Replacements at a Nanobody Interface with an Isochorismatase Hydrolase

The surface covered by the binder is a mostly greasy patch flanked by positive charge. The target is an isochorismatase hydrolase from Eubacteriales, and the chain shown may be only one domain of it. The binder is a nanobody, a single antibody domain that reaches its target mainly through three loops, CDR1, CDR2 and CDR3. Every structure and every effect described here was computed with a structural model; these are likely predictions that no experiment has checked.

Target sequence: MAKAVIVIDMQNICVGDAHAKFFKYNNKELIAAVNKVIKDNEGNPIFYILNIMKDNLINKLAPFKAFEGSENVELVNTLEVVSNYFFKKYKSDAFTNPKLKEKLDELNIDEIEVIGVDGGGCVALTALGAIKAGYKVTINTDAIGTMFHKRANKYNEKLKKLGAKFI

Starting nanobody sequence: QVQLVESGGGLVQAGDSLRLSCAASGRESEILTEGWFRQAPGKERERVASITTFGGDTDYADSVKGRFTISRDNAKRTLYLQMNTLKPEDTAVYYCAAFDFARQVYWGQGTQVTVSS

Backbone model:
Amino acid sequence: MAKAVIVIDMQNICVGDAHAKFFKYNNKELIAAVNKVIKDNEGNPIFYILNIMKDNLINKLAPFKAFEGSENVELVNTLEVVSNYFFKKYKSDAFTNPKLKEKLDELNIDEIEVIGVDGGGCVALTALGAIKAGYKVTINTDAIGTMFHKRANKYNEKLKKLGAKFI
Amino acid sequence: QVQLVESGGGLVQAGDSLRLSCAASGRESEILTEGWFRQAPGKERERVASITTFGGDTDYADSVKGRFTISRDNAKRTLYLQMNTLKPEDTAVYYCAAFDFARQVYWGQGTQVTVSS
């Protein structure tokens, strides 16, 4: 059984010192928790998912500006970057990028741990997408930042019923 | 799935006020941001104002700042746009829009606002 870690949206816009007003995480503590998971998974592939928005009419409703090419979309510089597995997503579920499953299958991954932000948003939807794609899913709540607690609770109950492991 | 229905458009004089309403139904708990767009004749649709469902943070186009106010009545599941000091340049079809956590956008059918000089 081969495991990977998927790091969701640990970008300047979300968790950096100059993050968008919309995002309200305990940034330093969250980054430290994410880095601990990365270090604890030495020898396992680490995947970095970048939330990107095209500068178009629809995305002008987004509560933050994550346009391609800006410093806002870069991973925070204090994040442990230990691999070259970077994948962009333009939807909340990272598995809408077909290259993600393609690389995971190439590496014979059958279990993933999902960490990052937000526990009621991209993390939850990606975890559901991973189950639909056929992976065993582990949720590490210590390394997940959550602003949308009611939504996170609802999705976590669904994930438990679908067999996700919570640690 | 979210359904949006606008009302409150009409013909008014420059300097008048008008209040638009947008009733939302369906999976409302999946909505992250709501907003108003407009499209004037021969022009591209543009964002006018937006409000987040969590925290109530607002954002406005420069052309309407200080004149327009977006608000939401959560109990009525209704989004409002209060438009004060209307100008002929505000003449457009106004659209209600919602943006969900999956990044799906939902549009209303639009309501006409006409401001005569």

Residues are numbered sequentially along each chain. The greasy centre of the target's patch is a helix carrying L57, I58 and L61, continued by A62 and P63. F22 and F148 lie in nearby loops, and R151 and Y155 on another helix. A further stretch, K89 to S92, offers lysines and exposed backbone. In the starting design, the binder's F37, R45 and W107, all framework residues, rested against L57, while F99 and V105 of CDR3 covered I58. T33 of CDR1 hydrogen-bonded through its side chain to the backbone of L61, and E30 formed a salt bridge with R151. R103 of CDR3 reached N51 and the backbone of I52 and Y90. The starting design was the first incumbent, the design against which each variant was judged.

The first variant carried F101D. F101, in CDR3, lay against the target's F148 and R151, and its backbone hydrogen-bonded to S92. The replacement was predicted to destabilize the complex severely, so the incumbent stayed. The model gave no trustworthy placement for the variant, so its contacts cannot be read. A likely reason is that aspartate is small and charged, and cannot replace the broad aromatic face that had covered F148.

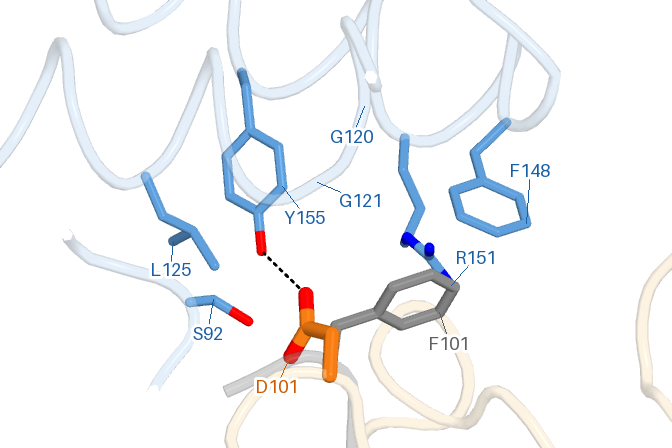
Close-up of F101D near the target's S92, L125, F148 and R151, with the old side chain gray, the new one orange and the target's residues blue. Throughout, dashed lines are the polar contacts of just the one model drawn; the description keeps to bonds found in a majority of the models.

The next variant joined T52I + Q104D. T52, in CDR2, touched the target's F22, while Q104, in CDR3, had no lasting partner. The pair was superior by the score and became the new incumbent. I52 now covered both F22 and P63, and D104 formed a salt bridge with K91. The backbone of the binder's A102 also bonded to that of S92, though F99 lost its hold on I58. Added greasy surface and a new charge pair both plausibly helped, but the two effects cannot be separated here.

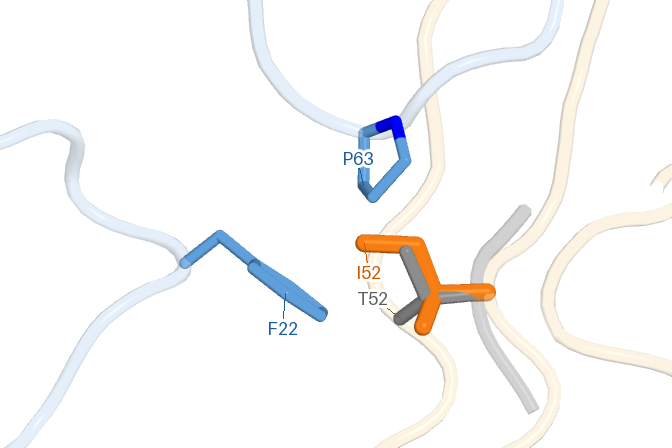
Close-up of T52I beside the target's F22 and P63.

L32F + F101Q came next. L32, in CDR1, touched the target's F22 and P63; F101 still had its contacts with F148 and R151 and its backbone bond to S92. Binding was predicted to be impaired, and the incumbent was kept. F32 added F148 to its contacts, and Q101 gained hydrogen bonds to R151 and the backbone of G120. Yet E30 lost its salt bridges with R151 and K154, a loss of charge pairing that may have outweighed the new polar bonds. Neither replacement can be blamed alone.

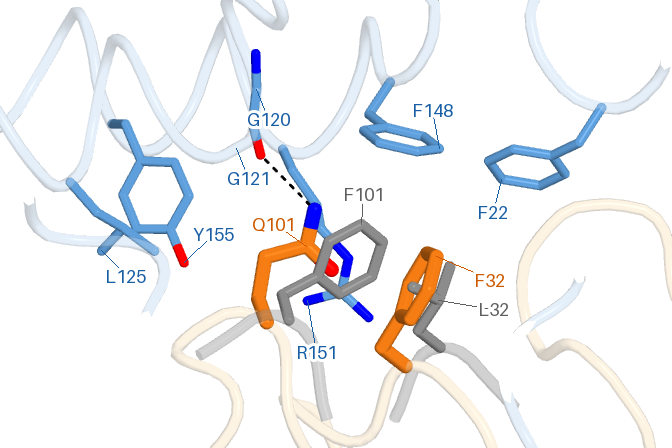
Close-up of L32F + F101Q near the target's F22, G120, L125, F148 and R151.

Another pair, F54L + F101L, exchanged two aromatic side chains for leucine. F54, in CDR2, rested on the target's F148, which F101 also touched. Predicted affinity fell, and the variant was not carried forward. L54 remained on F148, and L101 spread over G121, L125, F148 and Y155 while keeping the backbone bond to S92. Elsewhere, E30 lost its contacts with K154 and Y155, and L32 left F22. Leucine is greasy but not aromatic, which may matter here, though the pair leaves open at which position.

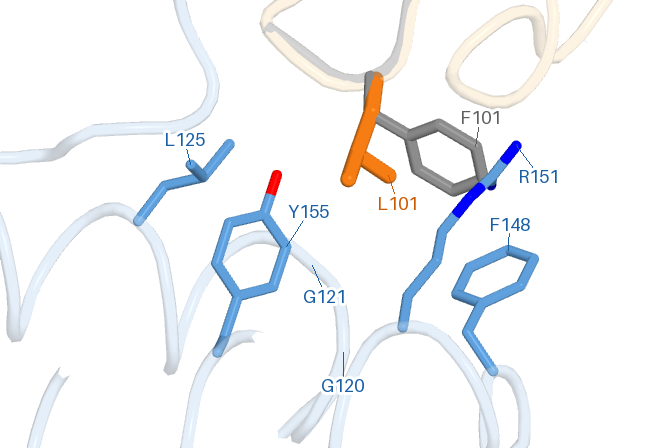
Close-up of F101L near the target's L125, F148, R151 and Y155.

F101Y was then tested alone, placing a hydroxyl on the ring that lay against the target's F148 and R151. The score barely moved, and the incumbent remained in place. Y101 kept every contact of the phenylalanine, including the backbone bond to S92, and F54 additionally touched M147. The hydroxyl found no partner of its own, so the shared aromatic ring probably explains the similar result.

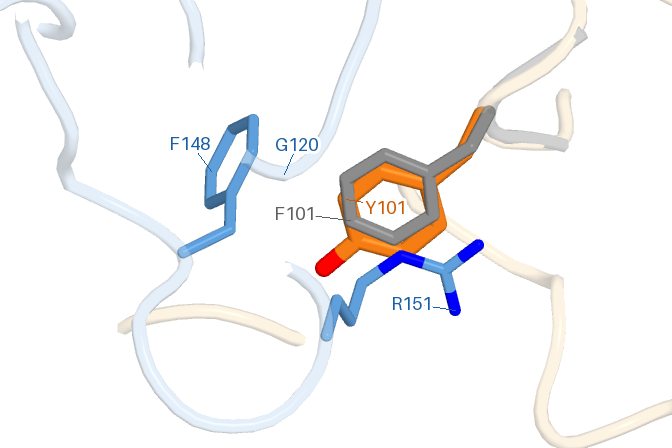
Close-up of F101Y near the target's G120, F148 and R151.

In CDR1, T33P replaced a residue whose side chain both hydrogen-bonded to the backbone of the target's L61 and rested against that leucine. A large predicted loss followed, leaving the incumbent unchanged. The model could not place this variant reliably, so no new contacts can be described. Proline has no hydroxyl to renew the bond, and its ring stiffens the chain; either could contribute.

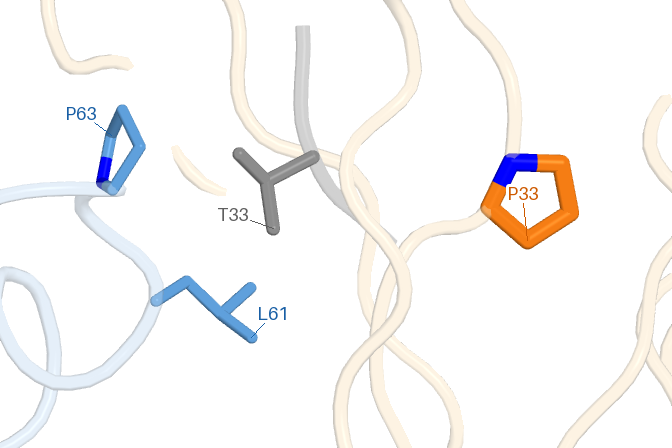
Close-up of T33P beside the target's L61 and P63, with the variant laid onto the earlier design's pose.

G35L altered the glycine at the end of CDR1, which made only slight contact with the target's L61. The variant was inferior by a wide margin, and the incumbent stood. L35 did lie against L61, as did V105, but T33 lost both its hydrogen bond and its contact there, and R47 came away from K60. The bulk of leucine probably crowded a place suited to a residue with no side chain, costing more than its greasy contact returned.

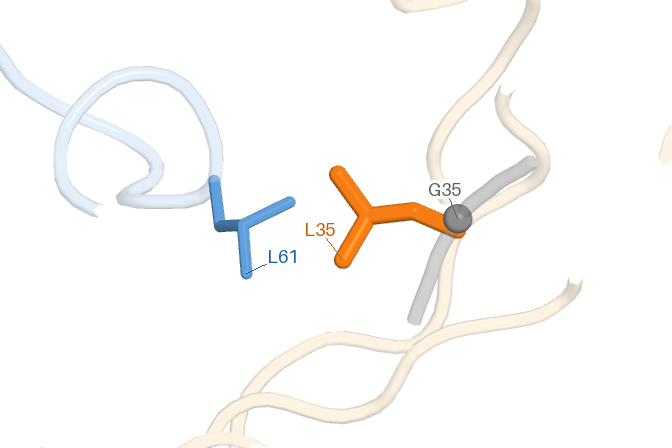
Close-up of G35L beside the target's L61.

V105D put a negative charge in CDR3 where valine had covered the target's I58. The replacement was predicted to stabilize the complex, and this variant became the incumbent, now carrying T52I, Q104D and V105D. D105 still touched I58, F99 regained its contact with the same residue, and R47 and S50 both reached L61. In exchange, L32 withdrew from F22 and P63. D105 gained no charged partner, so the contacts do not fully explain the gain.

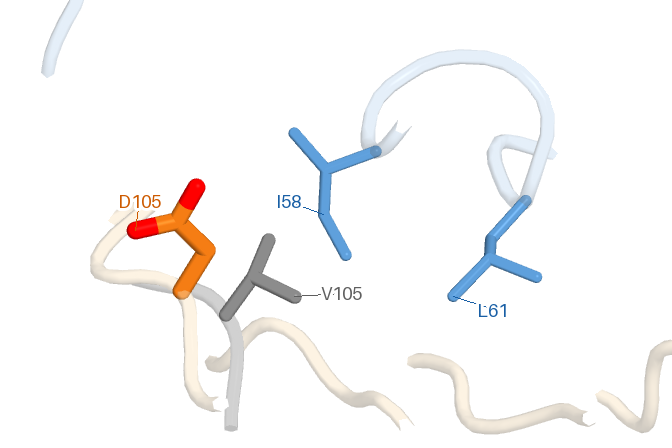
Close-up of V105D near the target's I58 and L61.

S50Y + R103H changed CDR2 and CDR3 together. S50 touched the target's L61. The side chain of R103 bonded to N51 and to the backbone of I52 and Y90, its own backbone bonded to K91, and it sat near the like charge of K89. The pair was predicted to impair binding, so the incumbent was retained. Y50 stayed on L61. H103 kept the backbone bond to K91 and gained one to S92, but lost those to N51, I52 and Y90, while F99 left I58 and A62. Histidine's shorter reach is a plausible cause, though the larger residue at 50 may share the blame.

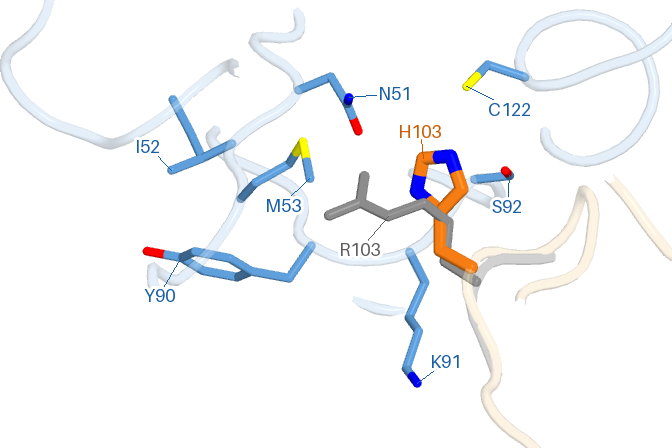
Close-up of R103H near the target's N51, I52, Y90, K91 and S92.

With F99W + F101P, two aromatic positions in CDR3 changed at once. F99 covered the target's I58, L61 and A62; F101 touched F148 and R151 and held S92 through its backbone. The predicted loss was large, and the incumbent survived. W99 widened its cover to P63 and F64 and bonded to N59, but P101 kept only a trace of contact with S92. A102 also lost its backbone bond to S92, and R103 its bond to N51. Losing the ring at 101 may have cost more than tryptophan added, though the pair does not prove it.

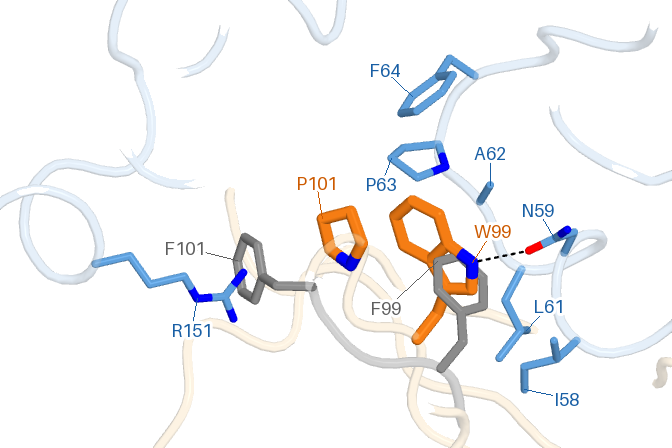
Close-up of F99W + F101P near the target's I58, N59, L61, P63 and R151.

E30Y removed a negative charge from CDR1. E30 formed salt bridges with the target's R151 and K154 and a hydrogen bond with Y155. The variant was inferior by the score and was set aside. Y30 lay against R151 and hydrogen-bonded to K154, so it stayed in touch with both basic residues. What it lacked was charge, the probable reason a neutral residue did less well between them.

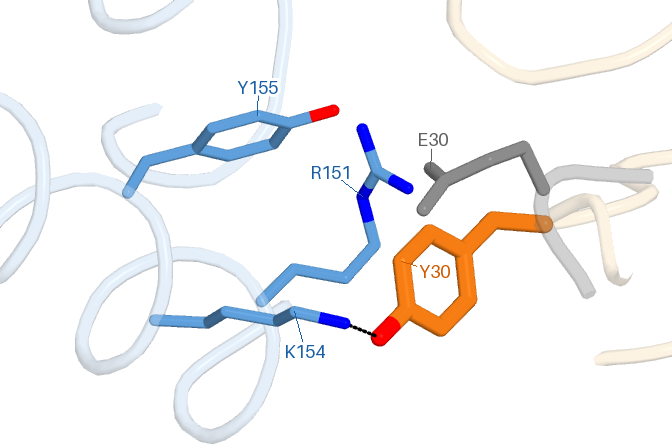
Close-up of E30Y near the target's R151, K154 and Y155.

I52R + D104Y revisited two positions already changed in the incumbent. I52 touched the target's P63, and D104 formed its salt bridge with K91. Predicted affinity dropped, and the incumbent held. R52 still rested on P63 and Y104 on K91, so contact survived at both sites. The charge pair with K91 did not, and the arginine found no acidic partner. Both changes made the binder more positive beside a target surface rich in lysine, a likely handicap that cannot be divided between them.

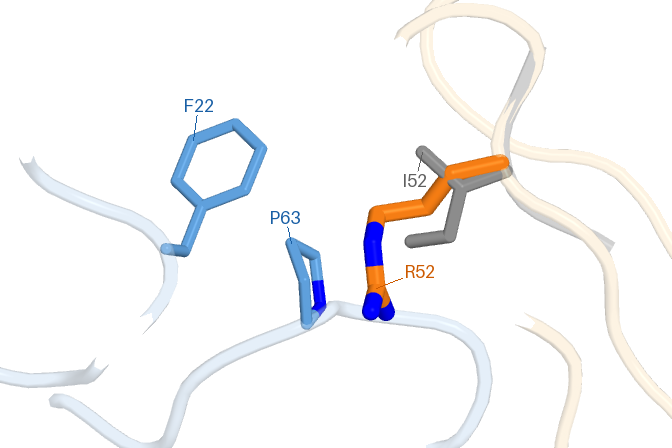
Close-up of I52R beside the target's F22 and P63.

E30D shortened the acidic side chain that was paired with the target's R151 and K154 and hydrogen-bonded to Y155. There was no meaningful predicted change, and the incumbent kept its glutamate. D30 held the salt bridge with R151 but gave up K154 and Y155. Retaining the negative charge beside R151 was apparently enough to offset the shorter reach.

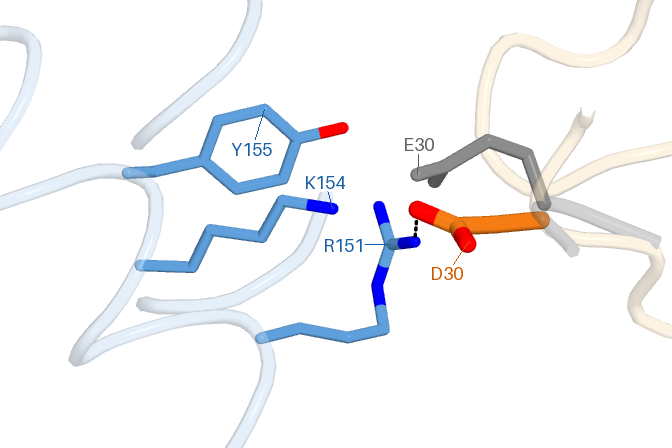
Close-up of E30D near the target's R151, K154 and Y155.

D104E made the opposite exchange in CDR3, lengthening the acid that was paired with the target's K91. The two designs were nearly level by the score, and the aspartate stayed. E104 formed the same salt bridge. The negative charge seems to matter more here than the length of the side chain carrying it.

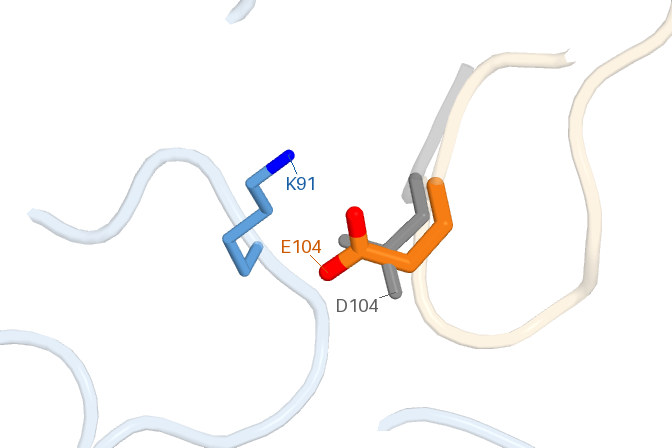
Close-up of D104E beside the target's K91.

G35Y returned to the glycine with its slight contact with the target's L61, this time introducing a large aromatic ring. The complex was predicted to be strongly destabilized, and the incumbent was untouched. No dependable pose came out of the model, so the new contacts are unknown. Size is again the simplest explanation, as it was for leucine at this position.

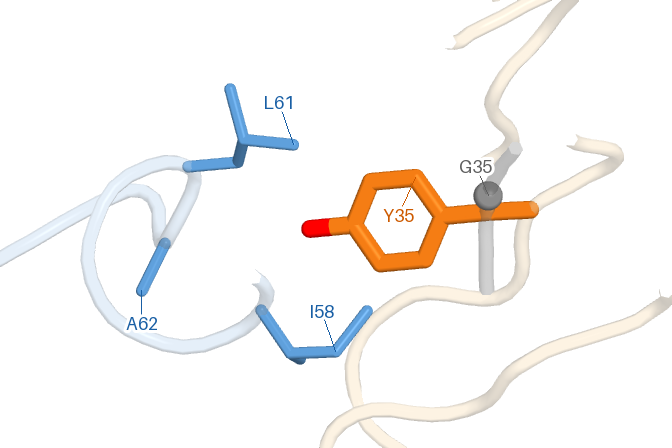
Close-up of G35Y near the target's I58, L61 and A62.

S50A trimmed the hydroxyl from the CDR2 serine that touched the target's L61. Predicted binding was essentially unaltered, so the serine remained. A50 kept the contact with L61. Around it, R47 bonded to the backbone of K60 and F54 reached M147, while R103 moved off Y90 and away from K89. The serine's hydroxyl had made no hydrogen bond to the target, which fits how little its removal mattered.

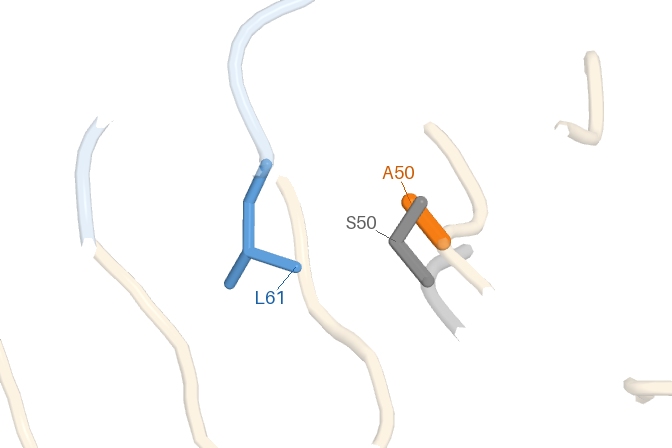
Close-up of S50A beside the target's L61.

S50L placed a much larger greasy side chain at the same point, again facing the target's L61. The predicted loss was large, and the incumbent stayed as it was. L50 hardly met L61 at all, E30 lost its hydrogen bond to Y155, and F99 lost A62. The space that accepts serine or alanine is probably too tight for leucine, whatever its greasy character might have offered.

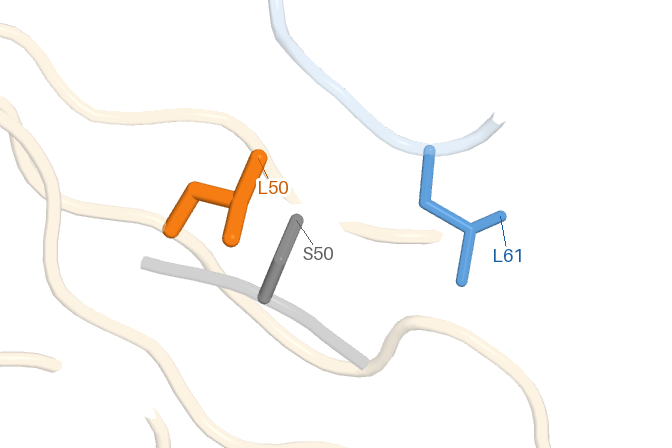
Close-up of S50L beside the target's L61.

F99I replaced the CDR3 phenylalanine that covered the target's I58, L61 and A62. The variant was superior by the score and became the incumbent. I99 kept I58 and L61 but gave up A62, while A97 now touched I58 and R103 touched S92. A compact, branched side chain may suit these aliphatic neighbours better than a flat ring, though the contacts alone do not settle the matter.

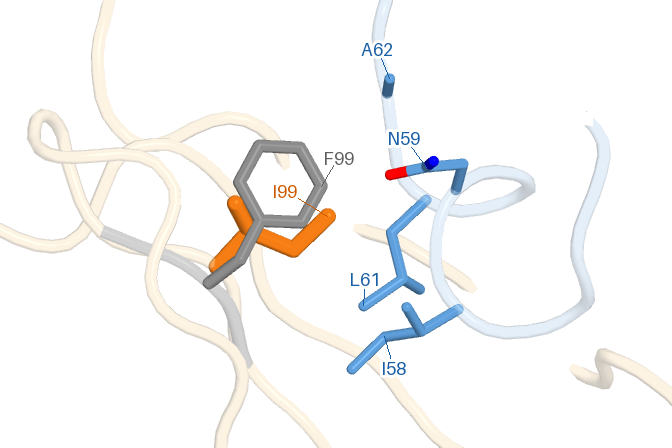
Close-up of F99I near the target's I58, L61 and A62.

That variant was the best design overall. It carries T52I, F99I, Q104D and V105D, and its predicted gain over the starting design is large.

Final nanobody sequence: QVQLVESGGGLVQAGDSLRLSCAASGRESEILTEGWFRQAPGKERERVASIITFGGDTDYADSVKGRFTISRDNAKRTLYLQMNTLKPEDTAVYYCAAIDFARDDYWGQGTQVTVSS

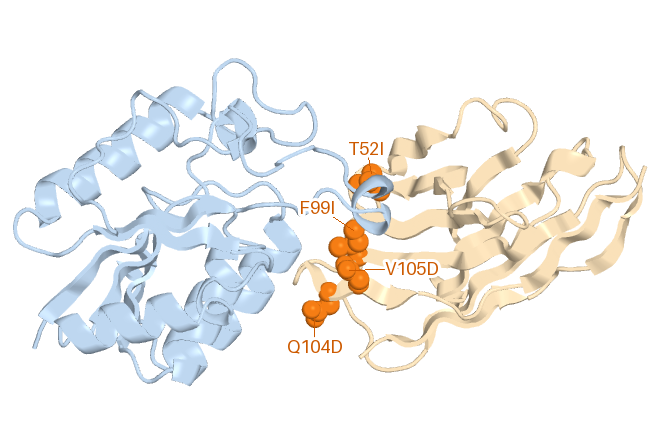
The whole final complex, with the target pale blue, the binder pale orange and the side chains that differ from the start shown as orange spheres.

Taken together, the predictions favor a binder that covers the target's L57, I58 and L61 with closely fitted greasy residues and meets its basic rim with acids. At position 99, isoleucine is preferred to phenylalanine; tryptophan was seen only beside a proline at 101, so its own effect is unknown. Position 52 appears to suit isoleucine, which covers F22 and P63, although it arrived together with Q104D, and arginine there was tested only alongside D104Y.

Position 101 calls for an aromatic ring against F148 and R151. Phenylalanine and tyrosine are nearly equal and aspartate is strongly disfavored, while glutamine, leucine and proline fared poorly only in pairs. Position 30 wants an acid facing R151, of either length, rather than tyrosine. Position 104 likewise accepts aspartate or glutamate opposite K91. Aspartate is favored over valine at 105, for reasons the contacts leave partly open.

Arginine at 103 supplies hydrogen bonds to N51 and the backbone of I52, and histidine looked poorer, though only in company with S50Y. Threonine at 33 should keep its bond to the backbone of L61, and proline should be avoided there. Near L61, space is scarce: position 35 favors glycine over leucine or tyrosine, and position 50 favors serine or alanine over leucine. The broader lesson is that an added contact is no guarantee of a predicted gain when it crowds its neighbours or gives up a charge pair.